The target was a TraR/DksA family transcriptional regulator from Sulfurimonas sp.

Target sequence: MQDENLQYFKEKLENLKSEVEGGIASLKERTKPVSPDVSLGRLTRQEAMQEQNMSLENLRQAEIRLKKINSALNRIHNKTFGECIDCGDDIAKERLEIMPENGLCIECASVKR

Starting binder sequence: SRIEDLIDALIAAIQNLDVQQAQELYRALLEAVRAGESAGVSEETRARMRAALSVGLDLIEDYYRNQ

Backbone model:
Amino acid sequence: MQDENLQYFKEKLENLKSEVEGGIASLKERTKPVSPDVSLGRLTRQEAMQEQNMSLENLRQAEIRLKKINSALNRIHNKTFGECIDCGDDIAKERLEIMPENGLCIECASVKR
Amino acid sequence: SRIEDLIDALIAAIQNLDVQQAQELYRALLEAVRAGESAGVSEETRARMRAALSVGLDLIEDYYRNQ
């Protein structure tokens, strides 16, 4: 991959990393357990627990995304960015433009499904 | 065009990790293709469409795998 394309994706990944890290910090504050409180009533506690469960899933997804972003930055450093981690073939630029942290070409991604 | 609008919207939903919206747009895009609305699109648009559908499916399937 040409050096100017590598710089483009490096900057894109660095910006995405900052955004995801900020979101993780925010989600961690919102996923703290809800204290039991007899005065709150059953429905209010159920609503708070449902909000917590949705936030915990979002946190899990954000942490997975951050791992992929860091791995992609390592591949830029190691000069292997844009190569499928399973088969070594080029990853289509359109896939990388959508999610630059992707490590699989379309064929390998479809096999895992 | 409508097909290009659907592609752009699906990409945005993917980039926001909005699984519910991505599912709706994935389905709508496939329906538009079955109706012949992708006939005559440029090779660039077709490549964007293929990537959006594939990355979208990755996102959707990862969500259900983790339930």
């Amino acid at each position: 991959m040409q050096d100017e394309n590598l710089q483009y994706f490096k900057e894109k990944l660095e910006n995405l990393k900052s955004e995801v890290e900020g979101g993780i910090a925010s989600l961690k504050e919102r996923t703290k357990p809800v204290s039991p409180d007899v005065s709150l009533g059953r429905l209010t506690r159920q609503e708070a627990m449902q909000e917590q469960n949705m936030s915990l899933e979002n946190l899990r997804q954000a942490e997975i995304r951050l791992k992929k972003i860091n791995s992609a930055l390592n591949r830029i450093h190691n000069k292997t960015f844009g190569e499928c981690i399973d088969c070594g073939d080029d990853i289509a630029k359109e896939r990388l433009e959508i999610m630059p942290e992707n490590g699989l070409c379309i064929e390998c991604a479809s096999v895992k499904r | 065009s409508r097909i290009e609008d659907l592609i752009d919207a699906l990409i945005a939903a993917i980039q926001n990790l909005d699984v519910q919206q991505a599912q709706e747009l994935y389905r709508a895009l496939l329906e538009a293709v079955r109706a012949g609305e992708s006939a005559g699109v440029s090779e660039e648009t077709r490549a964007r469409m293929r990537a959006a559908l594939s990355v979208g499916l990755d996102l959707i399937e990862d969500y259900y795998r983790n339930q």

All structures and changes in binding described here were computed, not measured.

## Trial 1: positions 14, 17 and 43

I14→F + L17→N + E43→D greatly decreased predicted affinity relative to the template, the best design so far, which at this point was the starting binder. In the template, I14 of helix 1 packed against target I98 and M99, loop residue L17 lay against target R65, and E43 of helix 3 made no lasting contact. The variant could not be placed reliably on the target, leaving the contribution of each substitution unresolved.

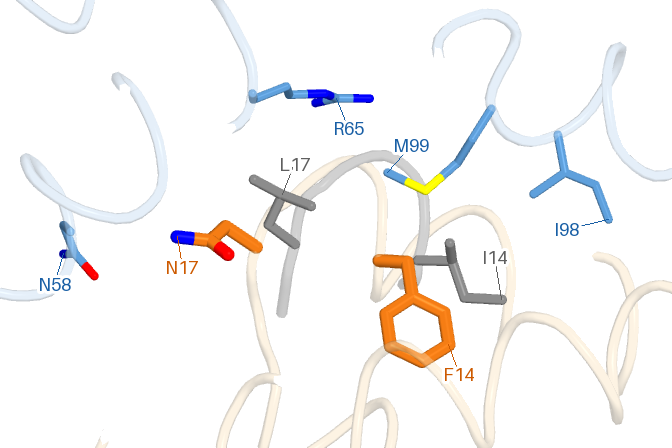
I14→F and L17→N, overlaid on the template's pose near target N58, R65, I98 and M99, with old side chains in gray, new ones in orange and target residues in blue. In every panel, a dashed line is a polar contact in that particular model; only those that persist from model to model count as bonds in the text.

## Trial 2: position 37

E37→D left predicted affinity essentially unchanged, and the template was retained. Neither acid at this loop position engaged the target. The hydrogen bonds from binder S54 to target R113 disappeared from the model, but with no evident cost.

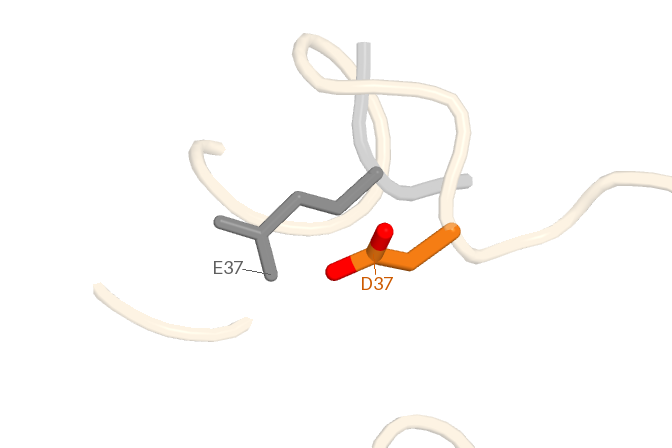
E37→D, with no target residue near enough to be shown.

## Trial 3: position 14

With I14→F alone, the binder was predicted to bind far more weakly. Where isoleucine had fitted against target I98 and M99, phenylalanine yielded no dependable binding pose. Both side chains are hydrophobic, so the likely difficulty was the size and shape of the ring. This substitution would have been enough to account for the result of trial 1.

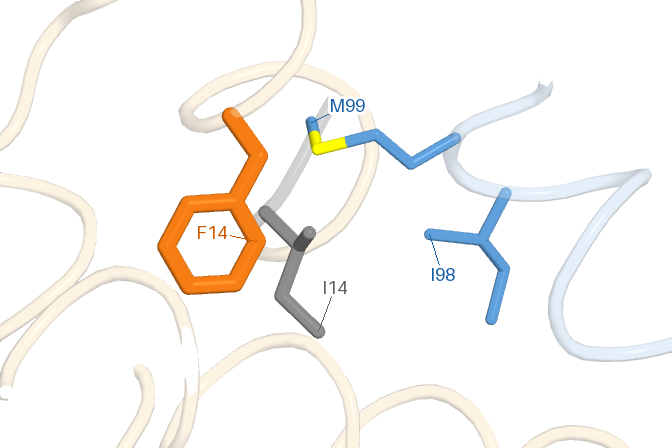
I14→F beside target I98 and M99.

## Trial 4: positions 48, 50 and 55

The R48→P + R50→K + V55→G variant was expected to be a much weaker binder. In the template's helix 3, R48 grazed target E94, R50 rested on I106, and V55 packed against R95, I98 and M99. No reliable complex emerged after the substitutions. Glycine removes the packing side chain, and both glycine and proline tend to destabilize helices, so several causes were plausible.

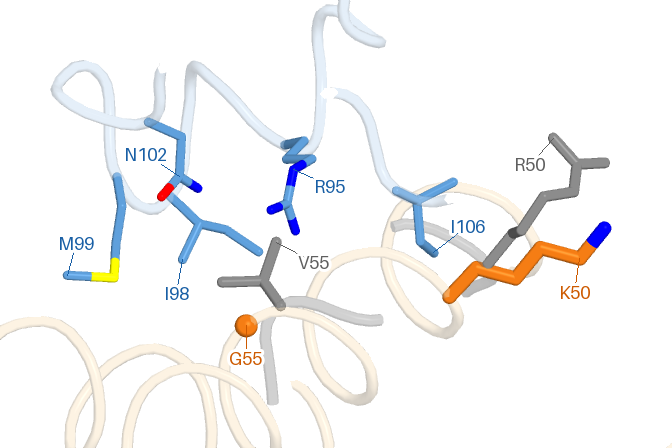
V55→G and R50→K near target R95, I98, M99, N102 and I106.

## Trial 5: positions 51, 57 and 65

Predicted affinity decreased sharply with A51→G + L57→F + R65→Y, all in helix 3. Binder A51 had packed against target E94 and R95, and L57 against R113, but their replacements made only glancing contacts. Binder S54 also lost its hold on target I106 and R113. Y65 did settle against target R113, and binder R50 gained a salt bridge to E94, but these additions apparently could not offset looser packing along the helix.

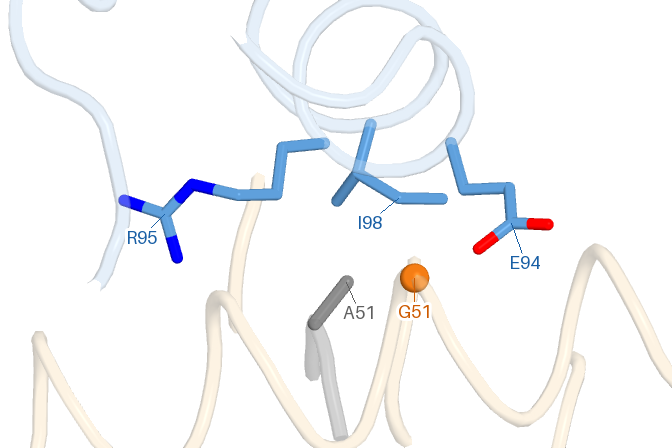
A51→G beside target E94, R95 and I98.

## Trial 6: position 61

E61→A increased predicted affinity, and this variant became the template. The glutamate, in helix 3, had both packed against target R113 and formed a salt bridge with it; alanine kept only the packing. The contacts alone did not explain the gain. Possibly the bridge added little because binder D58 already paired with R113, while alanine favored the helix and was cheaper to remove from water.

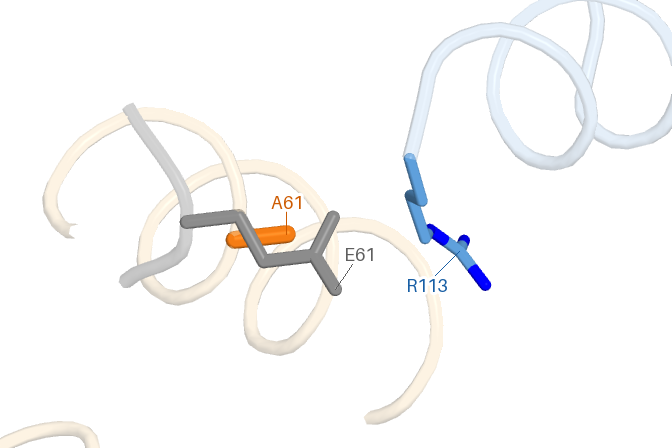
E61→A next to target R113.

## Trial 7: position 52

A52→E was predicted to make the new template bind much more weakly. The alanine in helix 3 had only brushed target I98, yet the glutamate variant had no trustworthy pose. A longer, charged side chain may have been hard to accommodate beside this hydrophobic residue, suggesting that even a marginal contact can leave little spare room.

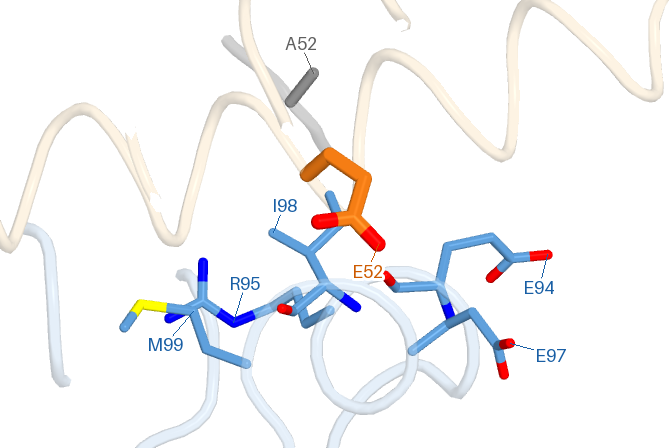
A52→E, overlaid on the template's pose near target E94, R95, E97, I98 and M99.

## Trial 8: positions 11, 55 and 58

I11→L + V55→A + D58→M produced a large decrease in predicted affinity. Binder I11, in helix 1, had packed against target I98, V55 against R95, I98 and M99, and D58 had formed salt bridges with R95 and R113. The variant's placement was uncertain. Shrinking the valine and removing the aspartate's charge could each have contributed, but their effects were not separated.

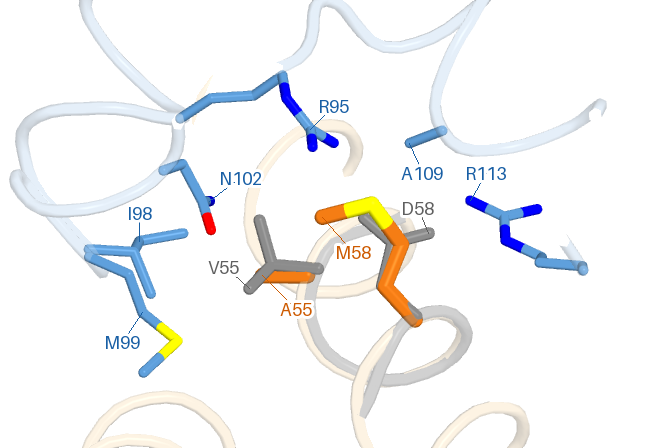
D58→M and V55→A, overlaid on the template's pose near target R95, I98, M99, A109 and R113.

## Trial 9: position 51

A51→S gave what was expected to be a weaker binder. Serine packed against target E94 and R95 as alanine had, although a distant hydrogen bond from binder R65 to the backbone of target K112 was lost. The local contacts offered no clear explanation. The hydroxyl may have been poorly satisfied at the interface, and serine is less favorable than alanine in a helix.

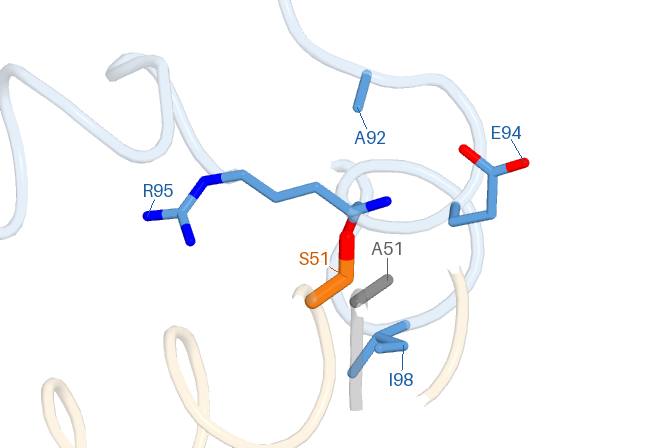
A51→S near target A92, E94, R95 and I98.

## Trial 10: positions 52, 55 and 57

The binder carrying A52→M + V55→S + L57→K was predicted to bind far more weakly. It could not be positioned with confidence, whereas in the template A52 lay at the edge of target I98, V55 covered R95, I98 and M99, and L57 rested on R113. Added bulk at 52, polarity at 55 and a positive charge beside the target arginine were all possible liabilities.

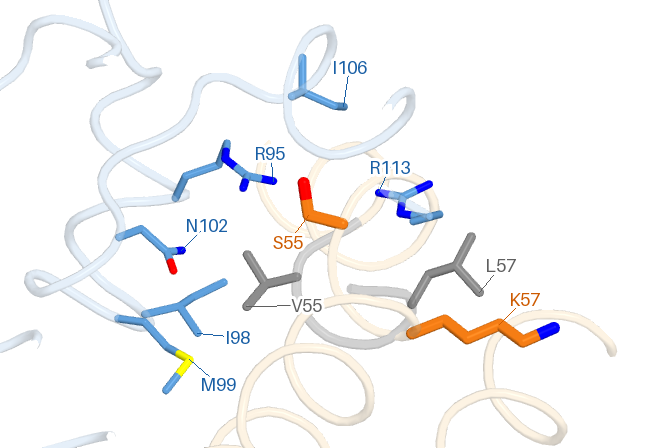
V55→S and L57→K, overlaid on the template's pose near target R95, I98, M99, I106 and R113.

## Trial 11: position 51

Predicted affinity decreased greatly with A51→M. Methionine kept alanine's contacts with target E94 and R95 and also reached I98, but binder A47 lost its packing against E94. At the binder's C-terminus, N66 and Q67 gained hydrogen bonds to target R60 and E57, respectively. The larger side chain may have shifted helix 3. Together with the glycine and serine variants, this suggested that position 51 suited a small, nonpolar, helix-forming residue.

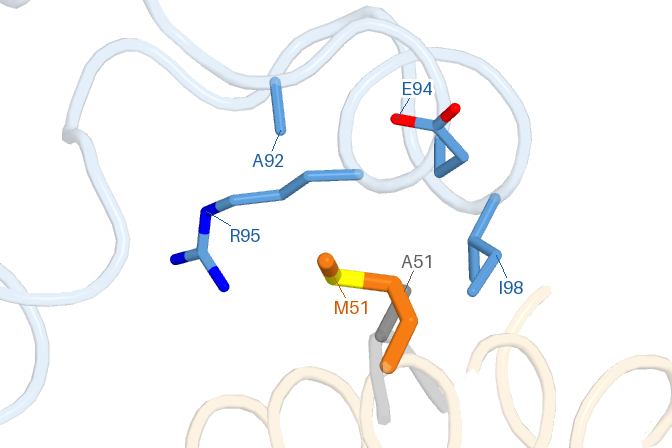
A51→M near target A92, E94, R95 and I98.

## Trial 12: position 57

The L57→W variant was predicted to bind more weakly than the template. Tryptophan packed against target R113, as leucine had, but binder A61 lost contact with that arginine and binder R65 lost its hydrogen bond to the target K112 backbone. Aromatic rings can stack well on arginine, but here the bulk may have displaced the end of helix 3.

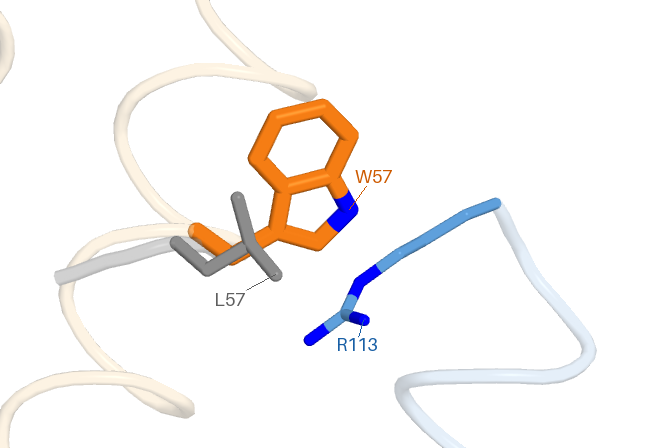
L57→W against target R113.

## Trial 13: position 58

D58→K was expected to yield a much weaker binder. The aspartate's salt bridges to target R95 and R113 gave way to a faint contact between lysine and target A109. Binder S54 lost its backbone hydrogen bond to R113, and L57 and A61 no longer packed against it. The charge reversal probably repelled both arginines, undoing the contacts organized around R113.

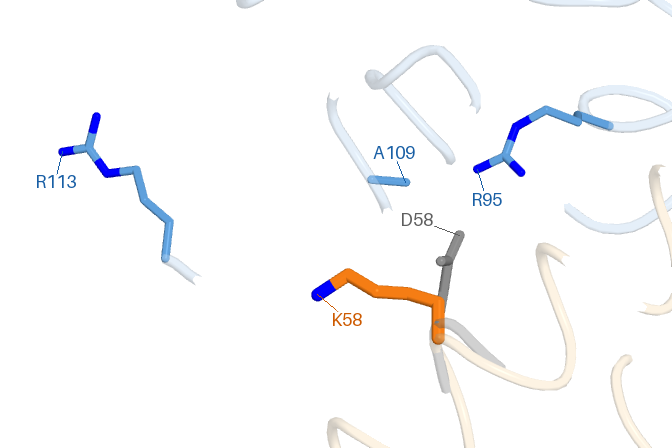
D58→K among target R95, A109 and R113.

## Trial 14: positions 17, 44 and 62

With L17→M + E44→A + D62→E, the binder was predicted to bind more tightly, and it replaced the template. Methionine preserved the loop's packing against target R65 and extended it to M99. In helix 3, E62 formed a salt bridge with target K68, which the shorter aspartate had not engaged, while position 44 remained without a stable contact. Extra reach at 17 and 62 plausibly helped, although no substitution was tested alone.

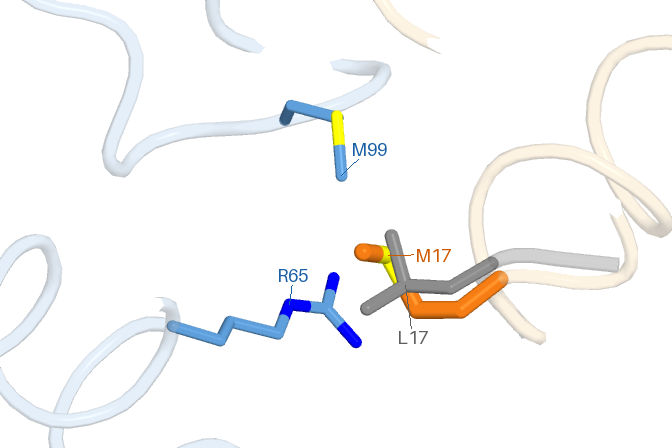
L17→M beside target R65 and M99.

## Trial 15: positions 48, 62 and 65

R48→Q + E62→N + R65→K decreased predicted affinity relative to the updated template. Binder Q48 skimmed target E94 and K65 hydrogen-bonded to the target K112 backbone, just as the two arginines had. The shorter, neutral N62, however, lost the salt bridge to target K68. This was the most evident cause, though the other substitutions could not be excluded.

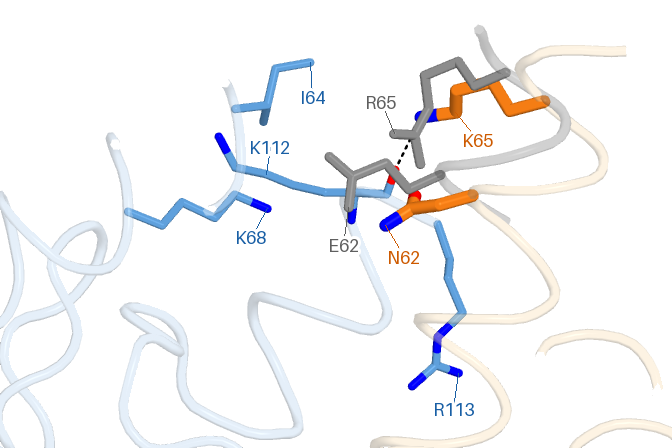
R65→K and E62→N near target I64, K68, K112 and R113.

## Trial 16: positions 4, 11 and 17

The E4→D + I11→L + M17→N variant was expected to be a weaker binder. Position 4 stayed clear of the target, and L11 retained the packing against target I98. N17 still met target R65 but no longer M99, consistent with a shorter, polar side chain suiting that surface less well. Binder Q15 lost its hydrogen bond to the I98 backbone, and A47 and A51 lost packing against target E94 and R95, respectively. New contacts from binder Y63 to target E57 and Q61, and from binder R65 to K112, apparently did not compensate.

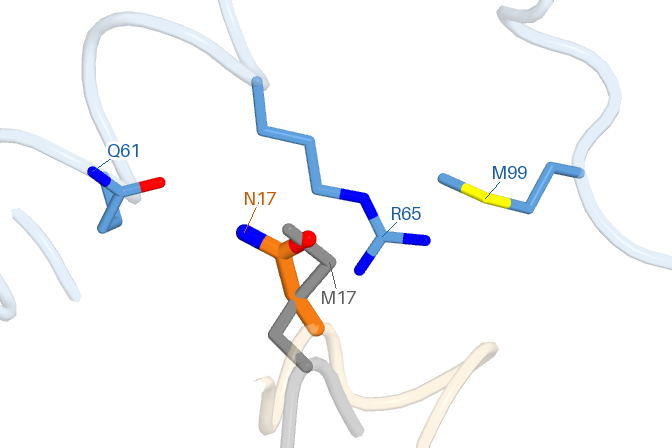
M17→N near target Q61, R65 and M99.

## The resulting design

The best design was that of trial 14, carrying L17→M + E44→A + E61→A + D62→E. It was predicted to bind far more tightly than the starting binder, with a confidently modelled interface.

Final binder sequence: SRIEDLIDALIAAIQNMDVQQAQELYRALLEAVRAGESAGVSEATRARMRAALSVGLDLIAEYYRNQ

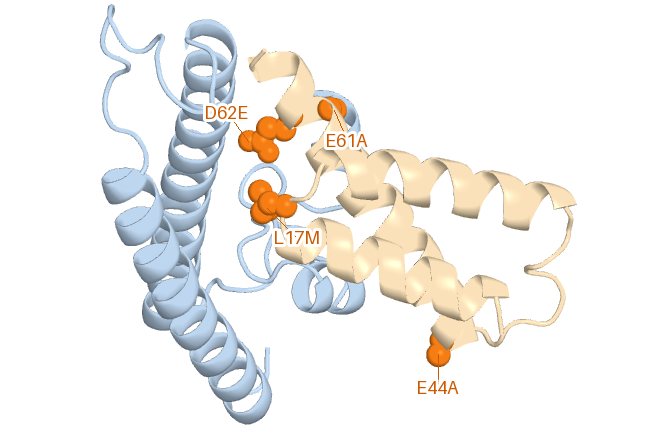
The final complex, with the target in pale blue, the binder in pale orange and side chains that differ from the start as orange spheres.

The predictions favored closely fitting hydrophobic side chains around target I98 and M99, supplied by binder I11, I14 and V55, with M17 spanning target M99 and R65 and Q15 adding hydrogen bonds. Along helix 3, they favored alanine at 51 and 52, with A47 and A51 seated against target E94. Target R95 and R113 were best served by an aspartate at 58, supported by hydrogen bonds from S54 and by the packing of L57 and A61 against R113. The best design also paired E62 with target K68 and hydrogen-bonded binder R65 to the K112 backbone, although the benefits of M17 and E62 were inferred only from combined substitutions.

The substitutions to avoid, according to the predictions, were phenylalanine at 14, serine or methionine at 51, glutamate at 52, tryptophan at 57 and lysine at 58. Every variant that shrank V55 also fared much worse, though always alongside other changes. Acidic residues were not uniformly favored near the target's basic side chains: aspartate suited position 58, whereas alanine was preferred to glutamate at 61.